# Editing a helical minibinder against GreA

How can a small helical protein grip a surface where hydrophobic side chains lie among charged residues and exposed backbone? Covering the greasy parts displaces water favorably, but any polar group buried along the way needs a new hydrogen-bond partner. That was the problem posed by this site on the transcription elongation factor GreA from Bacteroidota.

Target sequence: METPTYLTKEGFEKLKNKLNKLIHEERPQIAQMIAEAREKGDITENAEYDAAKDAQSKLENEISQLQLLLANVKIIEEDEIDKSQVRILTVVTIKNLSNNQIISYKLVPDKEADLKQKHLGINSPVAQALLGKKIDDIVEINVPAGIIKYKILKIE

Starting binder: SEAIRRTRAEITDLRHRWLMGAEYVYKNPGTPDAADNRRLMPRIAPRLYRLQRRLNRLEAEEAASQ

This is the structural model for those sequences.
């Protein structure tokens, strides 16, 4: 895991709280389920035991992935961002040069992306094409059968 | 012409959908929704090529009639 995971402070706290819940609440609950399945002591109870063991495996995988993610986090503060160019946590207003439609996106850490709110994950193809650009730059994105051209109107 | 306008609008909408589908797959790998979007996105590309060819024909016909 060579690249850090970028998160806001709020995003980091959410994941940390989720990890604590998995470790201190869900892990003991699944251990109890396994113990109860074993105490029934019959071959016909293998399905209940197997289901509990499968849930345990999925839980441990989730814990491991969250631990790995959280071990390599870089916290981003909104007030520390230079807004002279497109960067994470900036709101970028762009104009589609094909139809003159104007839309704004906020670039956010991938774990905080939400397309309904127009929040683009920083490693998404659209965000990557916008990163580092300045007002009045034209950004070209390759699509099937053509190129989409955006002009950057505003960075805030 | 209206046919040209409609074809351009459809191309614009499908390009936007293609871009949003790529974002969706990137955001949600390994889920049923990600698999569905990965499957559906290849269908969008052939339709975009057909629409672009149709637009090219419509624009050439209009230019020839002027």
């Amino acid at each position: 895991m060579e690249t850090p995971t970028y998160l806001t402070k709020e995003g980091f706290e959410k994941l940390k709280n989720k990890l604590n819940k998995l470790i201190h609440e869900e892990r003991p609950q699944i251990a109890q389920m396994i113990a109860e399945a074993r105490e029934k002591g019959d071959i016909t109870e293998n399905a209940e035991y197997d289901a509990a063991k499968d849930a345990q495996s999925k839980l441990e995988n989730e814990i491991s992935q969250l631990q790995l993610l959280l071990a390599n986090v870089k916290i981003i503060e909104e007030d520390e961002i230079d807004k002279s160019q497109v960067r994470i946590l900036t709101v970028v207003t762009i104009k589609n040069l094909s139809n003159n439609q104007i839309i704004s996106y906020k670039l956010v850490p991938d774990k905080e992306a939400d397309l309904k709110q127009k929040h683009l994950g920083i490693n998404s193809p659209v965000a990557q094409a916008l990163l580092g650009k300045k007002i009045d730059d034209i950004v070209e994105i390759n699509v099937p059968a053509g190129i989409i051209k955006y002009k950057i109107l505003k960075i805030e | 012409s209206e046919a040209i306008r409609r074809t351009r609008a459809e191309i614009t909408d499908l390009r936007h959908r293609w871009l949003m589908g790529a974002e969706y797959v990137y955001k949600n790998p390994g889920t049923p929704d990600a698999a569905d979007n990965r499957r559906l996105m290849p269908r969008i590309a052939p339709r975009l090529y057909r629409l672009q060819r149709r637009l090219n024909r419509l624009e050439a016909e209009e230019a020839a009639s002027q």

All structures and changes in binding were computed, and none was checked by measurement.

Edits always refer to the 66-residue binder, and every residue numbered above 66 belongs to the target. Initially, the binder's first helix ran from the target's V143 and I148 toward L115 and S124, while its second helix covered the loop at P144 and A145. Each variant was compared with the parent sequence, the best design up to that point.

## R15→H/Y26→H/L48→K

The modelled interface deteriorated sharply, leaving no reliable pose. In the parent sequence, R15 had hydrogen-bonded to the target's A145 backbone, Y26 to D110, and L48 had rested on P144. With all three disturbed, no single edit could be blamed.

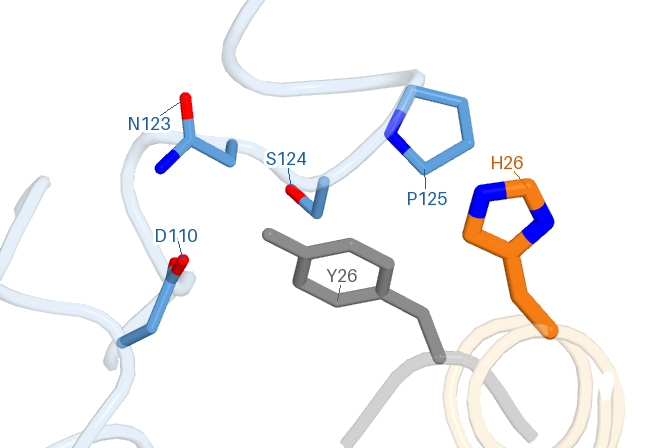
Y26→H, overlaid on the parent's pose near target D110, N123 and S124, with the old side chain gray, the new one orange and the target blue. Only one of the repeated predictions is pictured each time, with dashes for its possible hydrogen bonds; the description keeps to bonds found in a majority of the models.

## R15→Q/N28→V

This pair left the modelled interface essentially unchanged and was not kept. Q15 preserved arginine's packing against target V143 and I148 and its bond to the A145 backbone, adding a bond to the P144 backbone. A positive charge therefore seemed dispensable here. Loop position 28 made no lasting contact in either form.

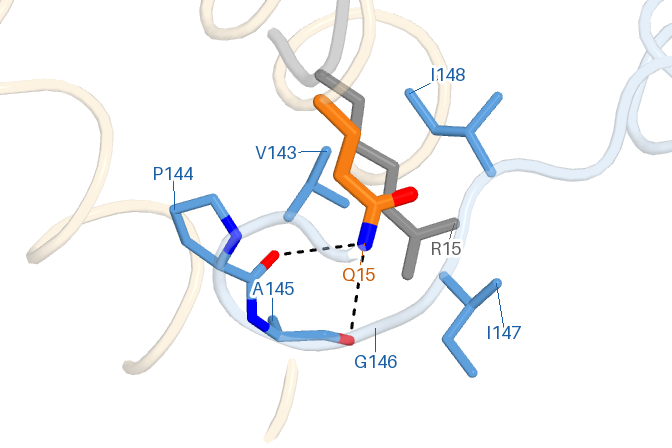
R15→Q beside target V143, P144, A145 and I148.

## Y24→W/Y26→T/K27→F

The modelled interface neither improved nor deteriorated, so the parent sequence stayed. W24 lay against target L115 and K116, whereas tyrosine had only grazed L115. T26 lost tyrosine's contacts, but F27 left A113 to cover the vacated D110, N123 and S124. One aromatic ring apparently stood in for another.

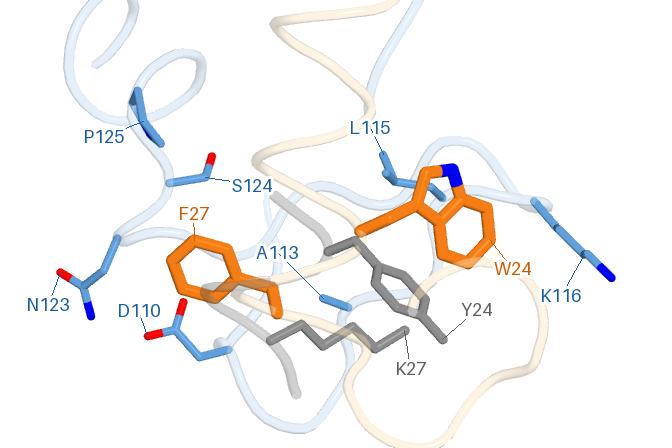
K27→F and Y24→W near target D110, L115, K116 and S124.

## M20→Q/K27→R/L48→F

Here the modelled interface deteriorated badly, and the binder could not be placed with confidence. M20 had touched target L115, K27 had bonded to the A113 backbone, and L48 had covered P144. Added polarity at 20 or bulk at 48 may have been costly.

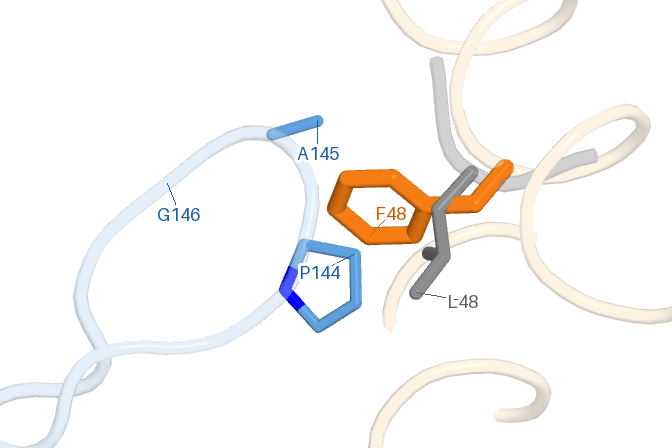
L48→F, overlaid on the parent's pose near target P144 and A145.

## E23→K/Y24→F/L48→F

A large deterioration of the modelled interface followed, with no dependable pose. E23, in the first helix, had hydrogen-bonded to target S124 and the V126 backbone. Lysine cannot accept hydrogen bonds as a carboxylate does, which made it a plausible culprit, although the two phenylalanines could have contributed.

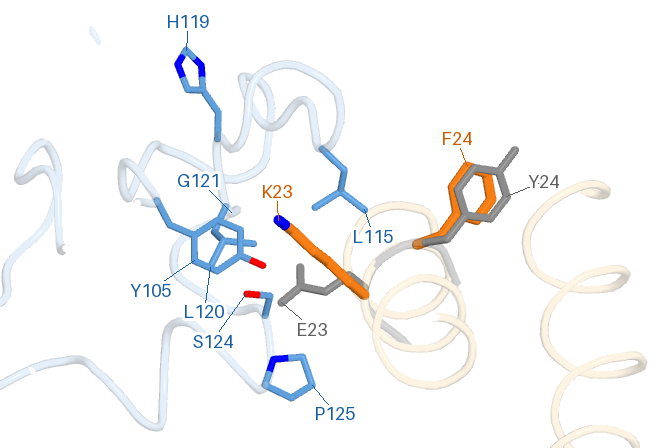
E23→K and Y24→F, overlaid on the parent's pose near target L115, S124 and P125.

## L19→I/E23→W/Y49→F

The modelled interface again deteriorated greatly, and its geometry became uncertain. Tryptophan removed the carboxylate at 23, while isoleucine reshaped a side chain that had nestled among target V126, V143 and I148. Y49, over P144 and A145, lost only its hydroxyl.

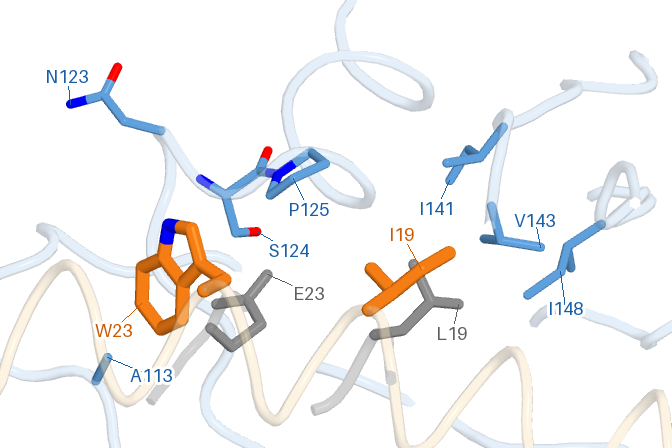
E23→W and L19→I near target S124, P125, V143 and I148.

## R15→P/Y24→F/A45→K

These edits made the modelled interface far worse, with no credible placement. Proline lacks the backbone NH that a helix needs and probably distorted the segment facing target V143. Lysine also put a long, charged chain where little A45 had met P144.

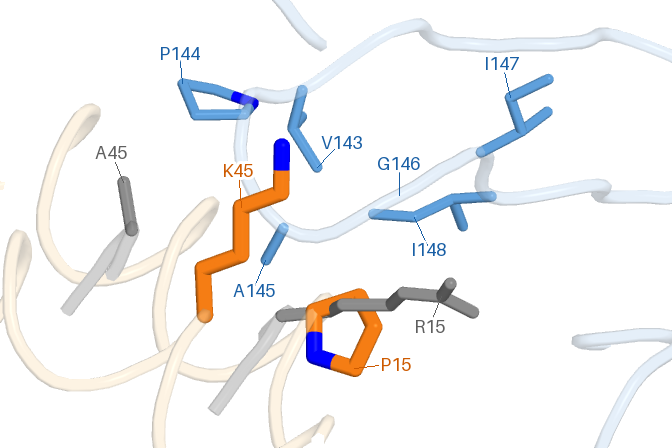
R15→P and A45→K beside target V143, P144 and A145.

## L19→K/Q52→N

The modelled interface deteriorated severely and yielded no trustworthy pose. L19 had faced the hydrophobic target residues V126, V143 and I148, where burying lysine's charge would likely be expensive. Asparagine also shortened the second helix's reach toward A145.

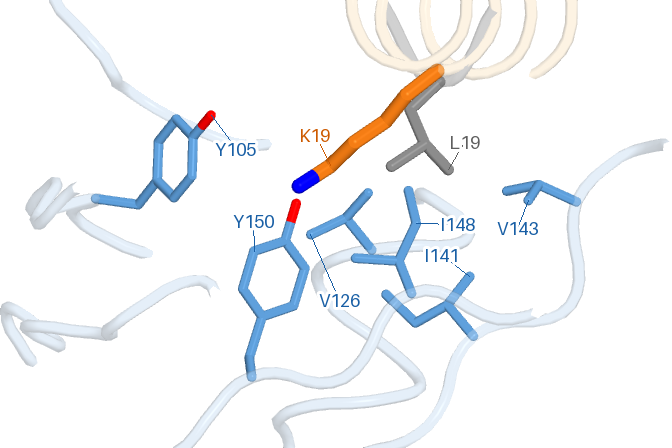
L19→K, overlaid on the parent's pose among target V126, V143 and I148.

## R15→F/W18→A/K27→I

With this trio, the modelled interface deteriorated steeply and no clear binding mode emerged. Alanine removed the broad ring that had covered target V143 and P144. Neither F15 nor I27 could offer the side-chain hydrogen bonds their predecessors had made to the target's backbone.

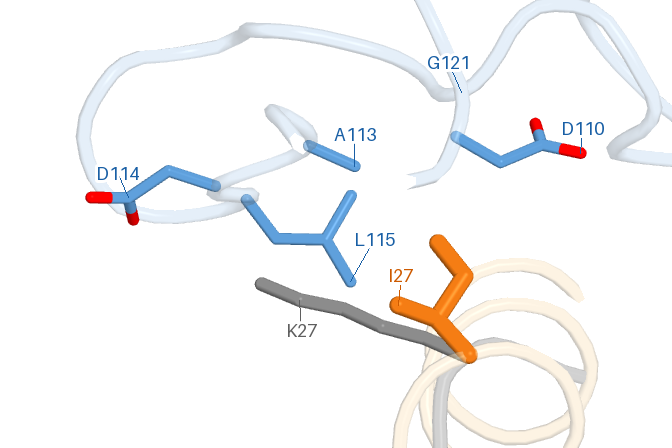
K27→I, overlaid on the parent's pose near target D110, A113 and L115.

## G21→A/K27→M/E62→W

The modelled interface improved greatly, and this variant became the parent sequence. M27 gave up lysine's bond to the target's A113 backbone but lay across A113, L115 and L120, a patch suited to a flexible, nonpolar chain. Binder T12 also gained contact with S98, and Y24 with L115. Neither A21 nor W62 engaged the target, though replacing glycine may have steadied the first helix. Credit belonged to the set.

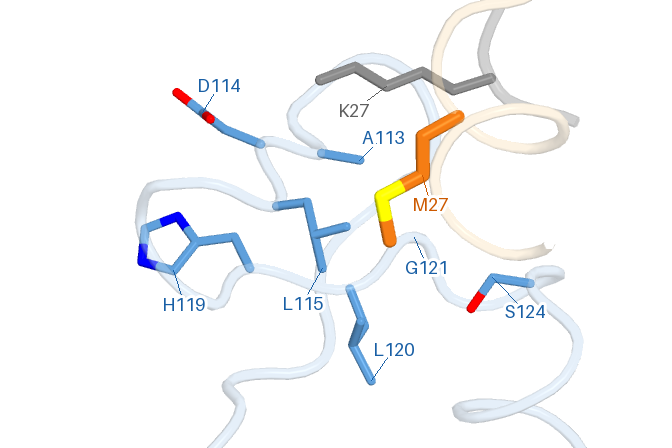
K27→M beside target A113, L115 and L120.

## R15→Q/Y26→H

Together these plainly improved the modelled interface and were carried forward. Q15 again bonded to the backbones of target P144 and A145. H26 traded tyrosine's bond to D110 for one to the S124 backbone, keeping the N123 backbone bond and the packing on N123 through P125. Histidine had earlier appeared in a poor variant and glutamine in a neutral one, so their value seemed to depend on context.

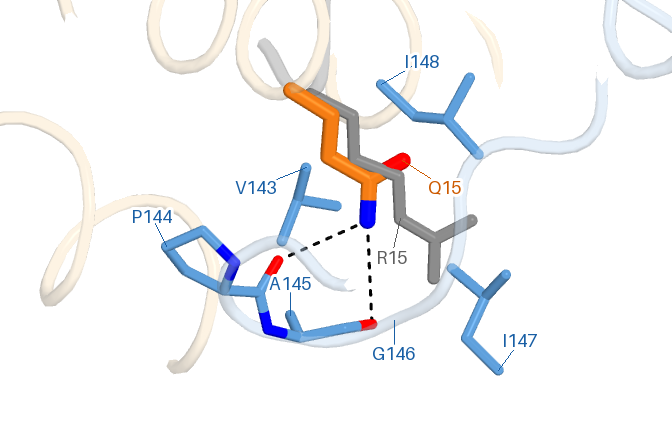
R15→Q against target V143, P144, A145 and I148.

## Q15→Y/Y24→F/M27→L

The modelled interface deteriorated heavily, leaving the pose unresolved. Tyrosine replaced an amide that had bonded to the target's P144 and A145 backbones. The other edits, both beside L115, were chemically mild, so position 15 was a reasonable but unproven suspect.

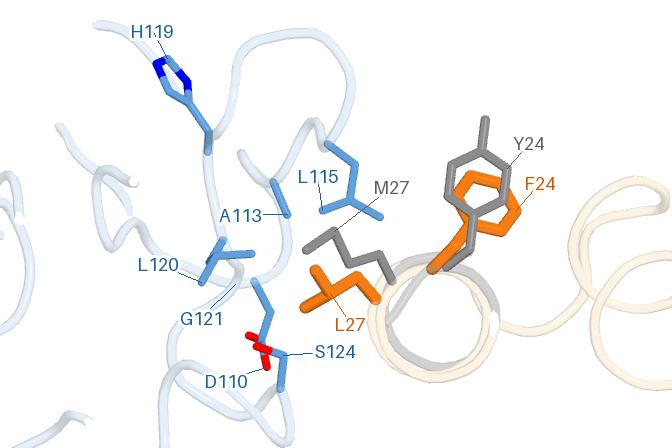
M27→L and Y24→F, overlaid on the parent's pose near target A113, L115 and L120.

## N37→K/P46→R/Q52→R

A clear improvement in the modelled interface made this the next parent sequence. Q52 had only brushed target A145, whereas the longer R52 hydrogen-bonded to its backbone. Positions 37 and 46 stayed off the target, although removing proline may have regularized the second helix.

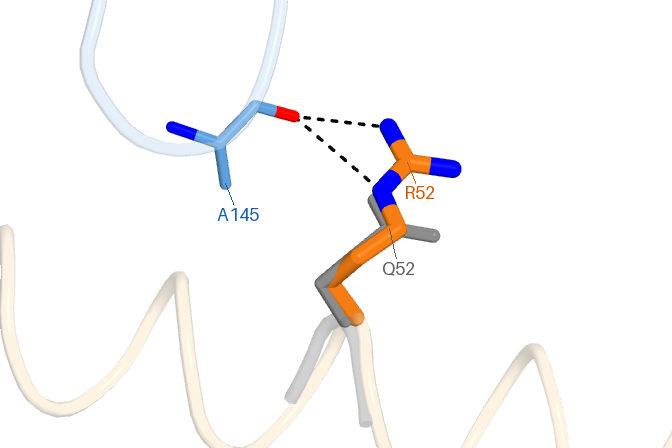
Q52→R beside target A145.

## H16→F/N28→V/P42→A

The modelled interface improved distinctly, and all three edits were retained. H16 had skimmed target Y105, I148 and Y150, while F16 settled against I103, a natural partner for a nonpolar ring. V28 and A42 made no steady contact, so any contribution was presumably indirect, perhaps through alanine's preference for helices.

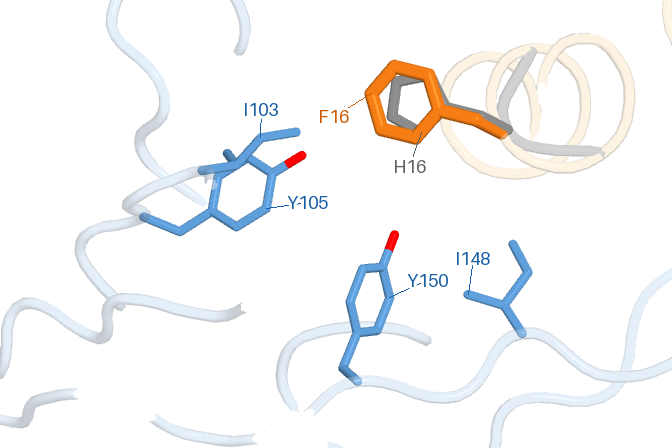
H16→F near target I103, Y105, I148 and Y150.

## E23→Q/L48→F/Y49→R

This combination caused a major deterioration of the modelled interface, with no convincing pose. Glutamine kept glutamate's length but removed its charge, possibly weakening the bonds to target S124 and V126. Two side chains covering P144 changed as well, clouding the cause.

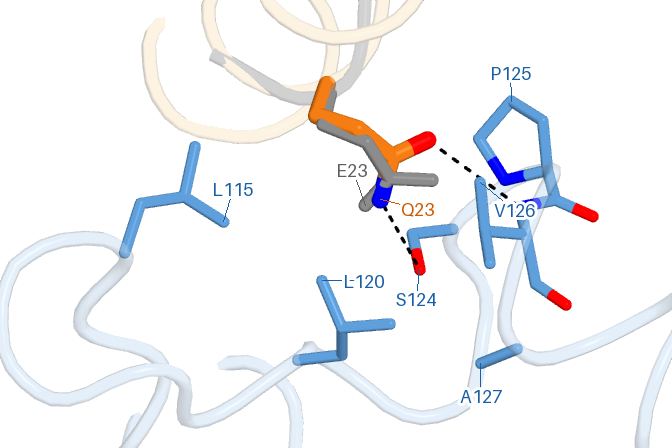
E23→Q near target L115, S124 and V126.

## Q15→E/E23→D/Y49→F

The modelled interface deteriorated substantially, though the binder still docked. E15 kept its packing but lost the bonds to target P144 and A145, as expected if backbone carbonyls there needed a donor. D23 touched S124 and V126 without bonding to either, apparently being too short. F49 preserved tyrosine's contacts.

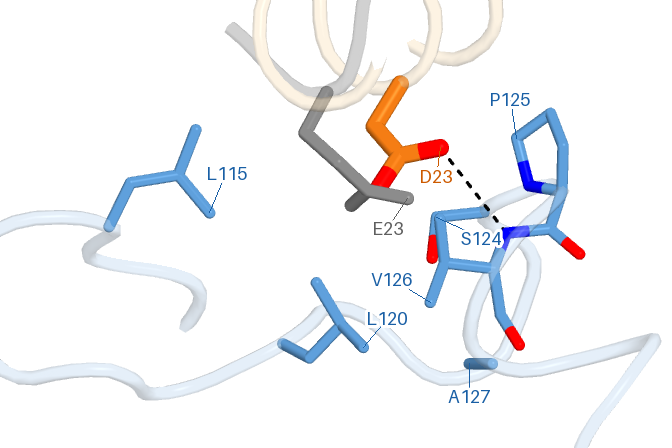
E23→D near target L115, S124 and V126.

## M20→Q/L48→I

The modelled interface became much worse. M20, which by then rested on target Y105, gave way to a glutamine that scarcely reached L115. I48 still met P144, but binder T12 lost S98 and N99, and Q15 lost I148. A new bond from Y49 to the A145 backbone evidently did not compensate.

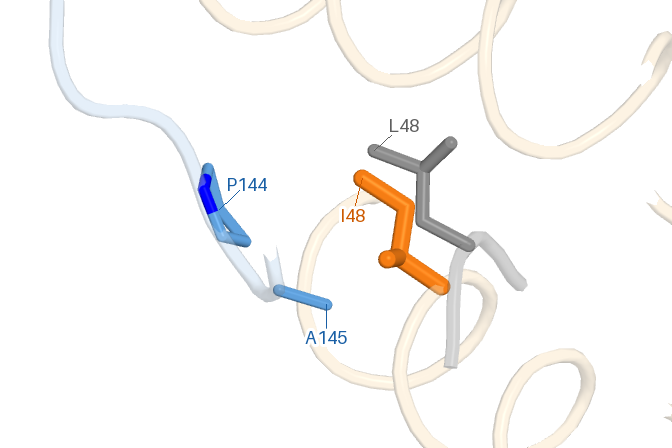
L48→I beside target P144 and A145.

## F16→Y/Y24→R/L48→K

These substitutions brought a steep deterioration of the modelled interface and no reliable pose. Each added polarity against a hydrophobic target residue: a hydroxyl near I103, and charges near L115 and P144. The cost of stripping water from those groups offered a likely explanation.

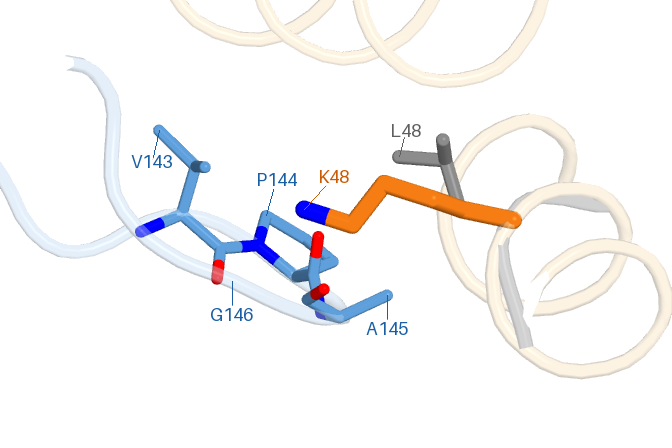
L48→K, overlaid on the parent's pose near target V143, P144 and A145.

## L19→E/H26→F

The modelled interface deteriorated drastically, and the binder's position became uncertain. Glutamate put a charge where L19 had met target V126, I141 and I148, echoing the earlier lysine. Phenylalanine also could not maintain H26's bond to the N123 backbone.

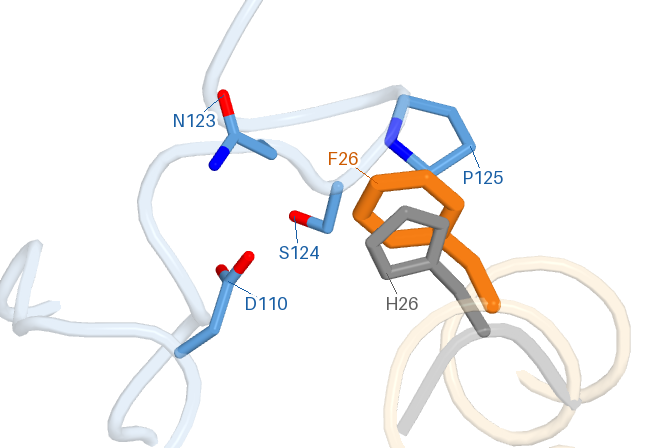
H26→F, overlaid on the parent's pose near target N123, S124 and P125.

## What the predictions favored

The best design was the parent sequence established by H16→F/N28→V/P42→A. It also carried G21→A/K27→M/E62→W, R15→Q/Y26→H and N37→K/P46→R/Q52→R. Its interface was confidently predicted and greatly improved over the start.

Final binder: SEAIRRTRAEITDLQFRWLMAAEYVHMVPGTPDAADKRRLMARIARRLYRLRRRLNRLEAEWAASQ

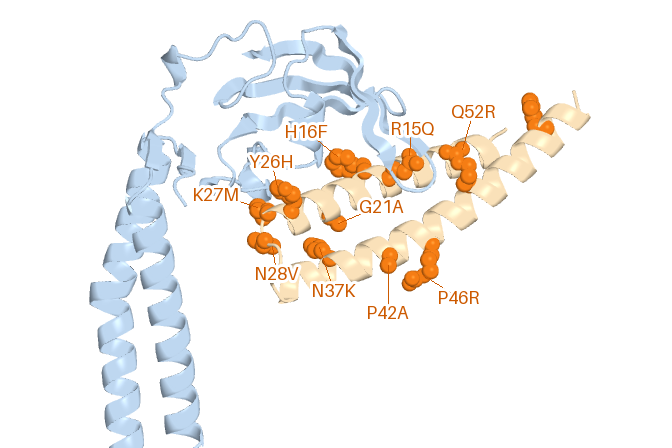
The final complex, with the target pale blue, the binder pale orange and side chains that differ from the start as orange spheres.

Because edits came in groups, each preference remained an inference. The predictions favored a hydrophobic center on the binder's first helix: L19 against target V126, I141 and I148, W18 over V143 and P144, F16 on I103 and M20 on Y105. Y24 and the flexible M27 covered L115, while A45, L48 and Y49 on the second helix enclosed P144.

Around that center, they favored polar side chains able to reach the target's backbone: a donor such as Q15 at P144 and A145, R52 at A145, H26 at N123, and a full-length glutamate at 23 for S124 and V126. They argued against charges at 19 or 48, glutamine at 20, and proline, an acid or a ring at 15. Every variant that replaced L19, E23 or L48 fared far worse, even with a close chemical relative, which made these the residues most worth preserving.